User: The target is a cytochrome P460 domain-containing protein from a Planctomycetota bacterium: MSEAVKVEMEIPDIEKMAHELWNKMQSENYHVNWKMWPGKEACYEGKEPHGAFLTTYVNTAAHEVIMQKKEKMPPGAIIIKENYMPDKNIASITVMHKIEGFAPDAFDWFWVKFAPNGKVMTEEKDGKTITLAGKVAGCIECHGKQTSNDYIFTSPLKLEHMY

The starting binder is a nanobody: EVQLQASGGGLVQPGGSLRLSCAASGISIRTLAMSWYRQAPGKQREVVATIRSNDYIFYQDSVEGRFTISRDMAKNTVYLQMNSLKPEDTAVYFCNAARRGPRLRQYWGQGTQVTVSS

Modelled complex:
């Protein structure tokens, strides 16, 4: 602790975090500079609830885990999934961002679903508008079926069979 | 040989307009992601706008609604129409072309200066 430290209440500003993530993705021009998920081509066929076609981009931290089969994504890993309509127009952009301490009970994943213009999307559930950013229950419920693979469906992060 | 030639910069007053052009030779822009970047003195180069081969368009927040990226396939040229220019838009603007594949290939044009001042 330094001599003059301001102590603030730490309630995460989810909207600010999502906007910062979007700006980071765009400023790095992820479509040009980031690698795609190894073994997945651009516009590969998707499955519900994602788009008819998908392209998945990963930053360096995530890419190293996938290539080296390190089993878990480290803090700072970012996985961007572009979700396409059948006509291949972008319908949404879904992002997983590993943030240390953000959600210890859900493997510290920050989830967000962006519209193509970068606005955070919402959904209606039980008469309530739910912002699709942060600790998103719907994302966690489905992806929680992959606890042995760090909440990831796209491909195994570990060697499953050697024999 | 792939070349990108950016042009159309200049000095304008605040509120003015400029249109930047980036003519490509040696490669068709049809299959490329085309971007405009800018770099102000002492700052890092930043993406301003991108148009992808699938027609998805991105704009940086600070220029959305004022700038328009477009392309003309017959002229193999990408444009940046810049309206309502502000002093903070002053920078050298660079055209970039990229193609995804087994090996990512990027090409850069030389910059064109845009100066917005009273």
């Amino acid at each position: 602790m330094s001599e003059a430290v301001k102590v603030e209440m730490e309630i995460p500003d989810i909207e600010k975090m999502a906007h910062e993530l979007w700006n980071k993705m765009q400023s790095e021009n992820y479509h040009v500079n980031w690698k795609m998920w190894p073994g997945k081509e651009a516009c590969y066929e998707g499955k519900e609830p994602h788009g008819a076609f998908l392209t998945t981009y990963v930053n360096t931290a995530a890419h190293e885990v996938i290539m080296q089969k390190k089993e878990k994504m480290p803090p700072g890993a970012i996985i961007i999934k572009e979700n396409y309509m059948p006509d291949k127009n972008i319908a949404s952009i879904t992002v997983m961002h590993k943030i240390e301490g953000f959600a210890p009970d859900a493997f510290d994943w920050f989830w967000v679903k962006f519209a193509p213009n970068g606005k955070v999307m919402t959904e209606e559930k039980d008469g309530k508008t739910i912002t699709l950013a942060g600790k998103v229950a719907g994302c966690i419920e489905c992806h929680g079926k992959q606890t042995s693979n760090d909440y990831i469906f796209t491909s195994p992060l570990k060697l499953e069979h050697m024999y | 040989e792939v070349q990108l030639q950016a042009s159309g910069g200049g000095l304008v007053q605040p509120g003015g307009s400029l249109r930047l052009s980036c003519a490509a030779s040696g490669i068709s822009i049809r299959t490329l992601a085309m971007s405009w970047y800018r770099q102000a003195p002492g700052k890092q180069r930043e993406v301003v706008a991108t148009i992808r081969s699938n027609d998805y368009i991105f704009y940086q927040d600070s220029v959305e609604g004022r700038f328009t990226i477009s392309r003309d396939m017959a002229k193999n040229t990408v444009y940046l129409q810049m309206n309502s220019l502000k002093p903070e838009d002053t920078a050298v603007y660079f055209c970039n072309a990229a193609r995804r594949g087994p090996r990512l290939r990027q090409y850069w044009g030389q910059g064109t200066q845009v100066t917005v001042s009273s």

Where do they meet?

Model: All structures and binding outcomes here come from computation, not experiment. Residues are numbered sequentially along each chain, without an antibody numbering scheme.

The site centers on a largely helical stretch of the target, from Q26 to N33. The binder's S35 and Y37 hydrogen-bond to target N29, and its V47 rests against target S27. In CDR2, R52 lies against target H31 and forms a salt bridge with E82, Y56 meets the target loops at I90 and P116, and F58 covers target Q26. In CDR3, A98 and Q106 touch target V32, while R100 hydrogen-bonds to the nearby target backbone.

Each design makes replacements in the baseline, the best binder so far.

User: Does S35R+T50K+F58Q retain, exceed or fall short of the starting binder's predicted binding?

Model: It falls short, and the prediction cannot place it reliably. Binder S35 bonds to target N29, with T50 just beside that residue, so two long, positive side chains may crowd the spot. Q58 also removes the ring over target Q26. Any of the three could be responsible.

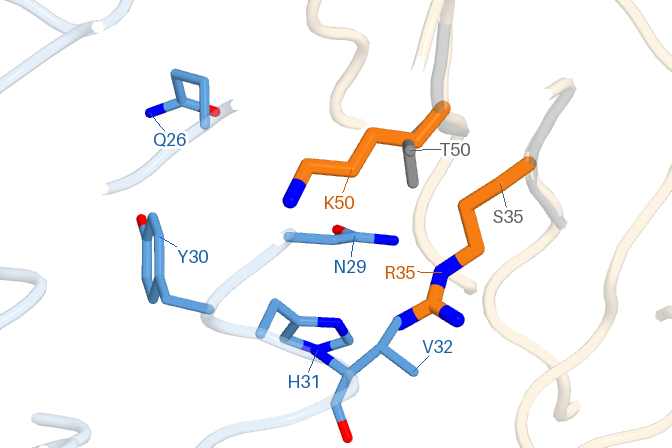
S35R and T50K are overlaid on the earlier pose near target Q26, N29 and H31, with old side chains gray, new ones orange and target residues blue. Only one of the repeated predictions is pictured each time, with dashes for its possible hydrogen bonds; a bond that most other predictions lack is treated as absent in the text.

User: True or false: S35T+F58K+R100K changes predicted binding very little.

Model: False; it deteriorates, and the pose becomes uncertain. Two replacements look conservative, but threonine adds a branch beside target N29, and lysine lacks the guanidinium group that probably lets R100 bond to the backbone of target H31, V32 and W34. The ring at 58 goes too, so the cause stays open.

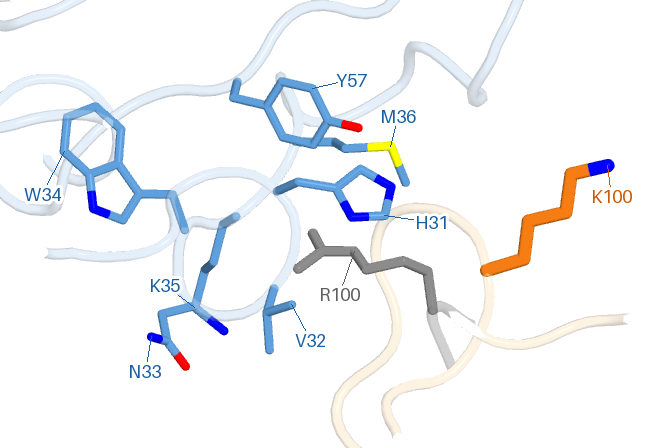
R100K is overlaid on the earlier pose beside target H31, V32 and W34.

User: Is Y56P+L104I bad news for binding?

Model: Yes, predicted binding suffers, with no dependable pose. Binder Y56 leans on target I90 and bonds to the backbone of P116. Proline lacks that reach and may distort CDR2. Since L104 only grazes target V32, the tyrosine is the likelier loss.

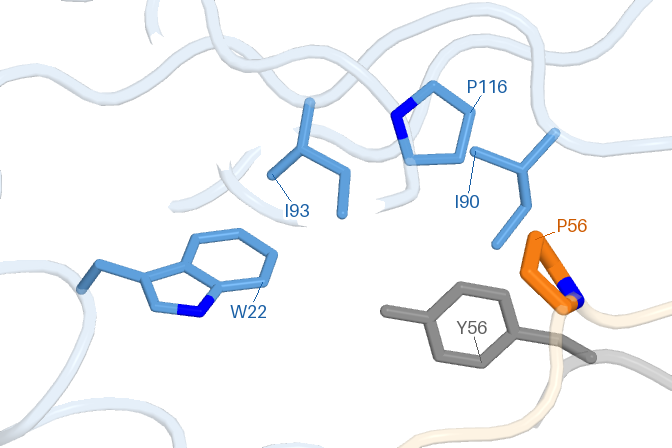
Y56P is overlaid on the earlier pose near target I90, I93 and P116.

User: What would you expect from R52K+A98T?

Model: Expect weaker binding, though no clear arrangement emerges. Lysine keeps the charge that pairs with target E82, but loses arginine's flat end, which may suit the ring of target H31. Threonine also adds bulk where A98 already touches target V32.

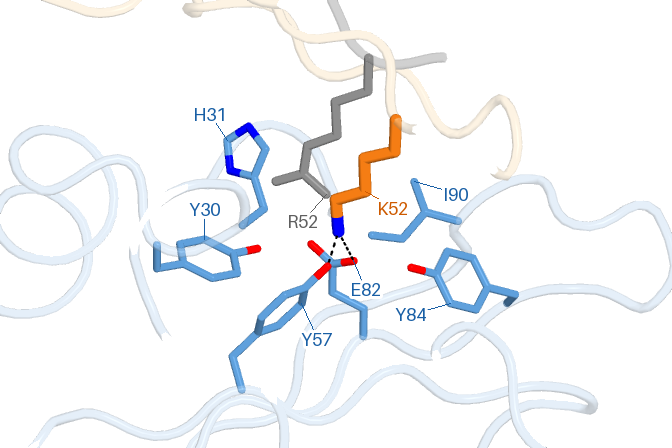
R52K is shown with target H31, E82 and Y84.

User: Does A33F make a better or a worse binder?

Model: A worse one, in the prediction, and its placement is unresolved. This CDR1 alanine just brushes target H31 and V32. As the only replacement, phenylalanine accounts for the result, probably because the gap is too small for a ring.

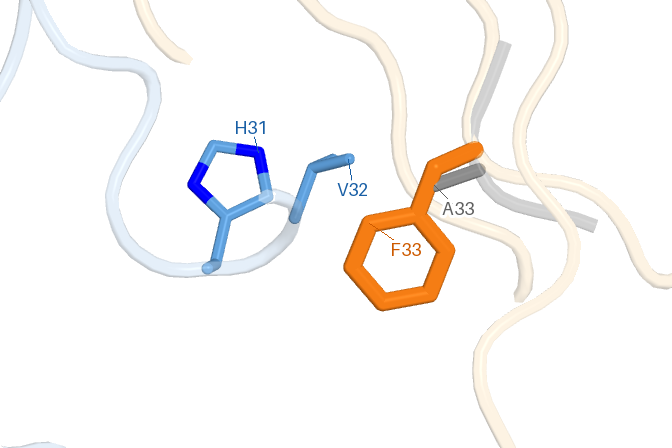
A33F is shown beside target H31 and V32.

User: Does F58N+A98N retain, exceed or fall short of the baseline?

Model: It is predicted to fall short, with no trustworthy pose. Polar asparagines replace the ring on target Q26 and the methyl group on target V32, plausibly weakening both contacts. The starting binder remains the baseline.

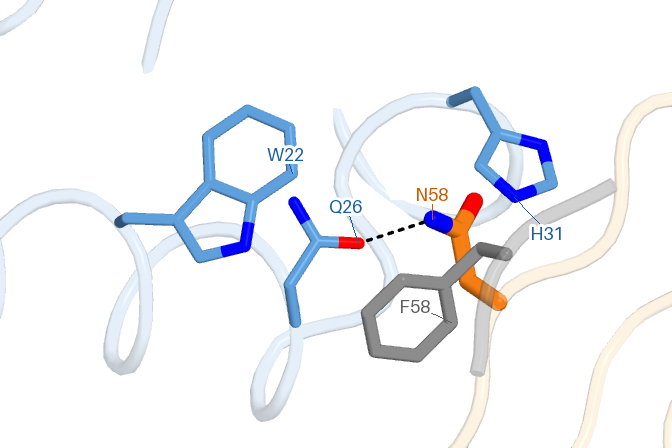
F58N is shown near target W22, Q26 and H31.

User: True or false: A33S+F58Y+R100P changes predicted binding very little.

Model: False; it improves, and this becomes the baseline. Binder S33 sits against target H31 and hydrogen-bonds to it, adding polarity with little bulk. Y58 keeps a ring on target Q26. P100 gives up arginine's bonds to the backbone and instead nestles against target H31 and V32.

Elsewhere, framework D61 gains hydrogen bonds to target H19 and N23, and binder Y56 switches its bond from the backbone of target P116 to that of I90. The credit cannot be divided among the replacements.

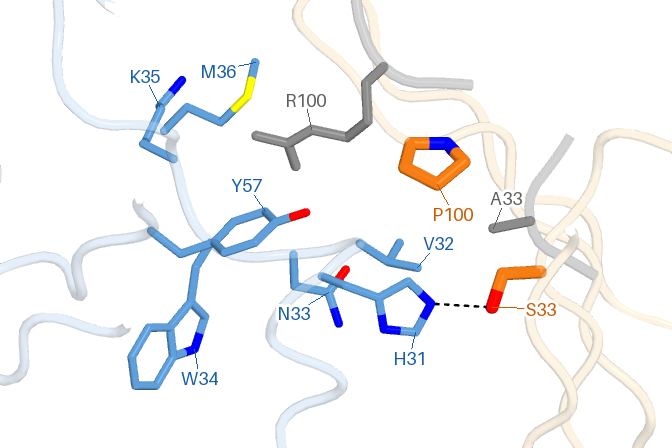
R100P and A33S are shown with target H31, V32 and W34.

User: Is N54K+Y58W bad news for binding?

Model: No, predicted binding rises sharply, and both replacements carry forward. The larger ring of W58 spans target Q26 and S27 and adds a hydrogen bond to N23. Binder N54 only skims target I90, and K54 makes no lasting contact, so tryptophan is the likelier contributor, though it is not tested alone.

Binder D55 gains a backbone-to-backbone bond with target N117, and Y56 trades its bond to target I90 for bonding and packing with Q26. Binder P100 lets go of target V32, and Q106 of target N33.

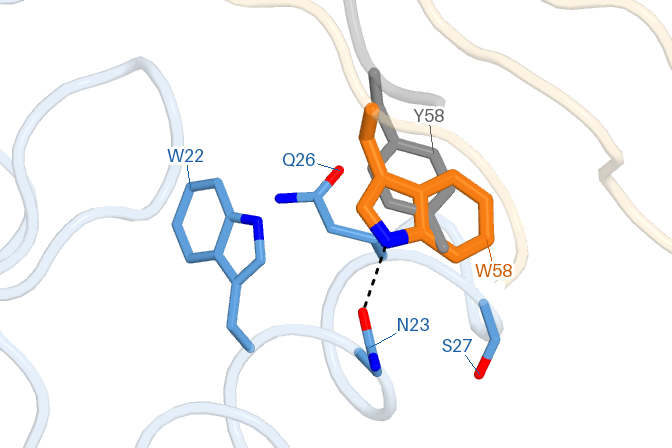
Y58W is shown against target W22, N23, Q26 and S27.

User: What would you expect from P102G?

Model: Expect stronger binding, making this the baseline. CDR3 loses proline's contact with target M36, and G102 only grazes target W34 and Y57. However, neighboring G101 now bonds through its backbone to target Y57 and the backbone of H31, while binder Q106 regains its bond to target N33. Glycine's flexibility probably lets the loop settle into a better fit.

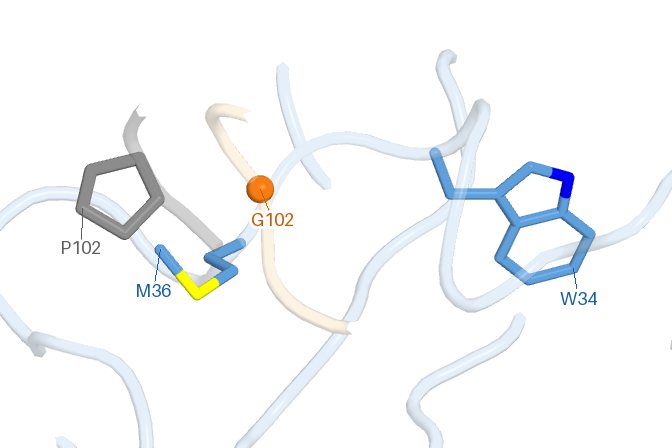
P102G is shown near target W34 and M36, with the old binder overlaid on the new pose.

User: Does S33R+T50N make a better or a worse binder?

Model: A much worse one, by prediction. Binder R33 keeps serine's contacts with target H31 and adds N29, while position 50 shifts from brushing target H31 to brushing Q26. But CDR3 pays: A98 leaves target V32, G101 loses its bond to H31, and Q106 loses its bond to N33. The long arginine may be displacing that loop, although N50 could contribute.

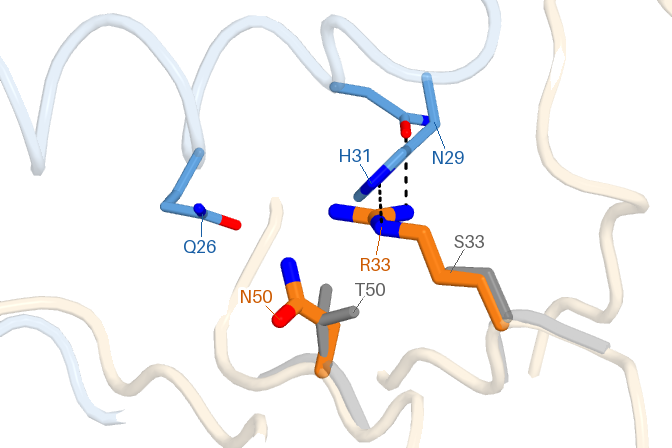
S33R and T50N are shown with target Q26, N29 and H31.

User: Does R105N retain, exceed or fall short of the baseline?

Model: It retains about the same predicted binding and is not kept. Neither side chain at this CDR3 position engages the target consistently, which probably explains why the charge matters so little.

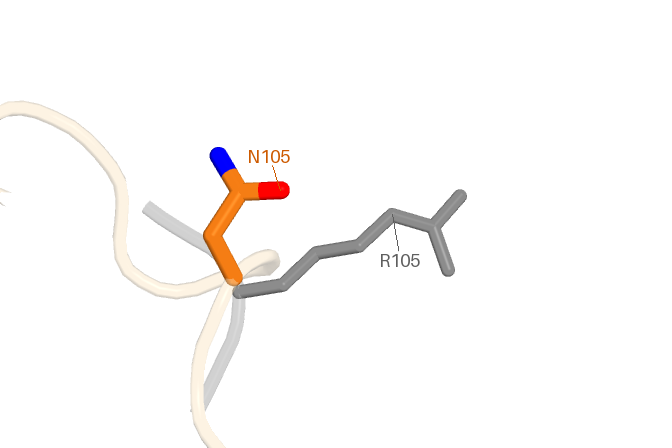
R105N is shown with no target residue close enough to draw.

User: True or false: S33G+R52S changes predicted binding very little.

Model: False; it deteriorates badly, leaving no credible pose. Both original side chains hold target H31. Glycine removes the hydroxyl at 33, and serine at 52 is too short and uncharged to replace the salt bridge with target E82. Losing both supports plausibly undoes the site.

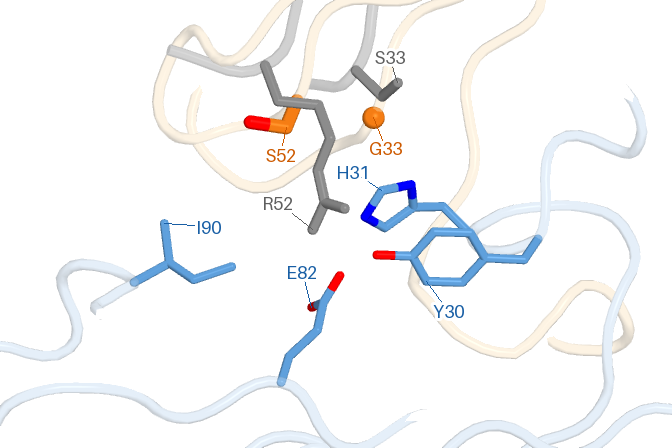
R52S and S33G are shown around target H31 and E82.

User: Is R103G+L104G bad news for binding?

Model: No, predicted binding rises, and this becomes the baseline. Neither original CDR3 side chain holds the target steadily. Afterwards, G103 remains free, G104 just reaches target V32, and binder Y56 gains contact with target H31. These small changes do not clearly explain the gain; a less bulky, more flexible loop is one possibility.

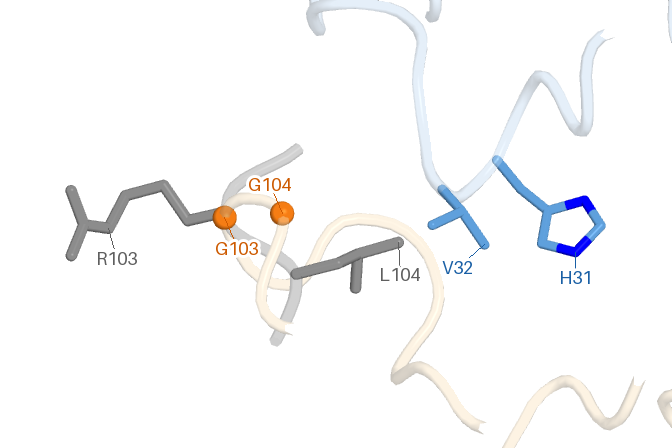
R103G and L104G are shown near target H31 and V32.

User: What would you expect from Y56D+W58E?

Model: Expect far weaker binding, with no reliable placement. In the baseline, Y56 hydrogen-bonds to target Q26, Y30 and H31 and also lies against I90, I93 and P116, while W58 covers target Q26 and S27. Acidic side chains cannot supply those broad surfaces, and burying their charges would probably be costly.

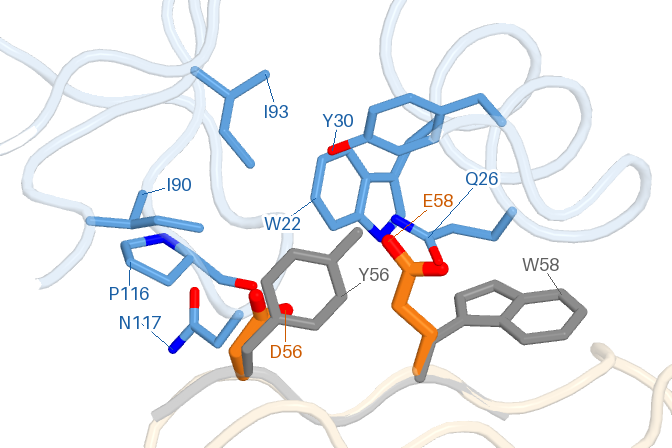
Y56D and W58E are overlaid on the earlier pose near target Q26, Y30, I90 and P116.

User: Does Y56Q+I57F+W58R make a better or a worse binder?

Model: The prediction is a much worse one. Q56 keeps only the contact with target I90, and F57 loses isoleucine's light touch on target P116 and N117. R58 finds new partners, lying against target W22, Q26 and Y30, bonding to Y30 and H31, and forming a salt bridge with E82. Binder S35, V47 and T50 also engage target N29.

Yet binder D55, D61 and G101 lose their bonds to target N117, H19 and Y57, respectively. The new contacts apparently cannot make up for these and the two lost rings.

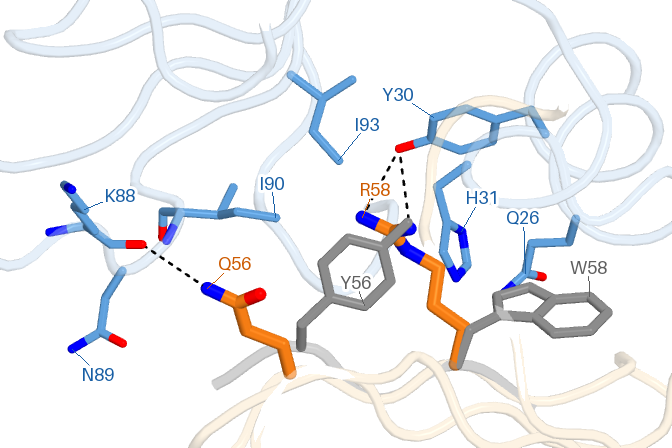
Y56Q and W58R are shown near target Q26, Y30, H31 and I90, with the old binder overlaid on the new pose.

User: Does R30S+R105E retain, exceed or fall short of the baseline?

Model: It roughly retains predicted binding, so the baseline stands. Neither binder position, in CDR1 or CDR3, contacts the target consistently before or after. Binder Y56 loses its packing against target H31 and Q106 its bond to target N33, suggesting that those particular contacts are dispensable.

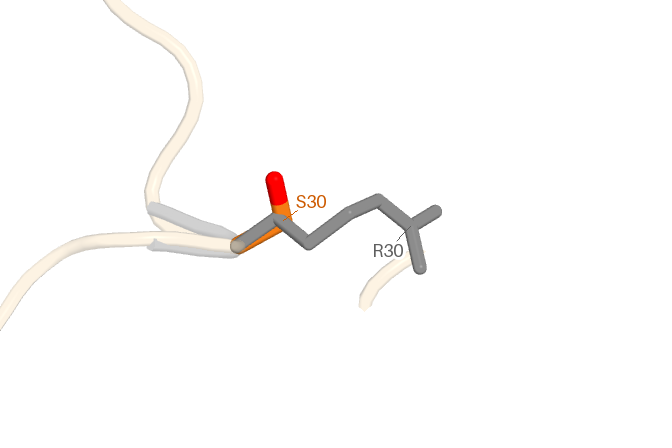
R30S is shown with no target residue within drawing range.

User: True or false: R99K changes predicted binding very little.

Model: True, and it is not kept. Both side chains are long and positive, and both merely graze target H31, so there seems little to gain or lose.

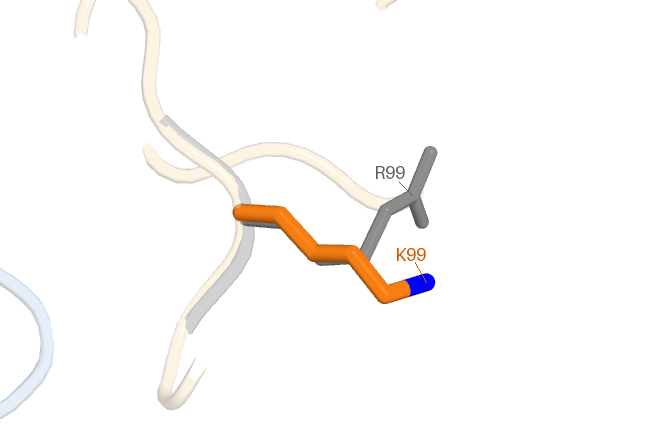
R99K is shown without any target residue near enough to include.

User: Which design is best overall?

Model: The one carrying A33S+N54K+F58W+R100P+P102G+R103G+L104G. Its predicted binding is far better than the starting binder's, and its modelled interface is confident.

Its sequence is: EVQLQASGGGLVQPGGSLRLSCAASGISIRTLSMSWYRQAPGKQREVVATIRSKDYIWYQDSVEGRFTISRDMAKNTVYLQMNSLKPEDTAVYFCNAARPGGGGRQYWGQGTQVTVSS

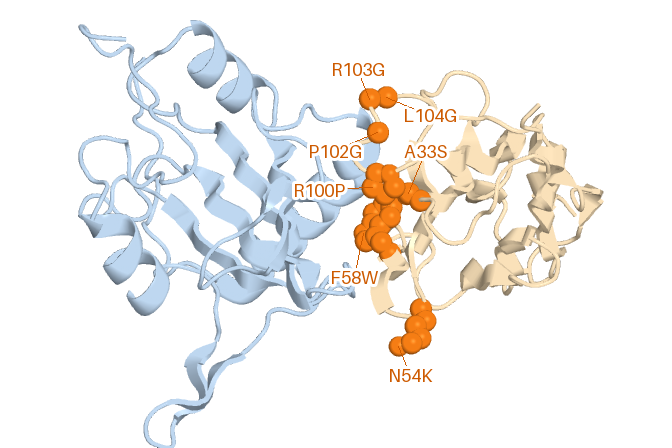
The final complex shows the target in pale blue and the binder in pale orange, with side chains that differ from the start as orange spheres.

User: What does this target want from a binder?

Model: The predictions favor surrounding target H31 with a small polar serine at binder position 33, an arginine at 52 that also reaches target E82, and a compact proline at 100. They favor aromatic rings in CDR2: tyrosine at 56, linking the target's helical stretch to I90, I93 and P116, and tryptophan at 58, over target N23, Q26 and S27.

In CDR3, they favor a small alanine at 98 against target V32 and glycines from 101 to 104, with the backbone of G101 bonding to target H31 and Y57. Binder Y37, D55 and D61 add hydrogen bonds to target N29, N117 and the H19 and N23 pair, respectively, though none is varied here. Binder positions 30, 99 and 105 tolerate the replacements tried.

The predictions argue against bulk at 33, replacing R52, losing the ring at 56 or 58, and long positive side chains at 35 and 50. Most of these warnings come from combined replacements, so they are less certain for any single position. New contacts alone are no guarantee: designs that gain them while losing established ones can have much weaker predicted binding.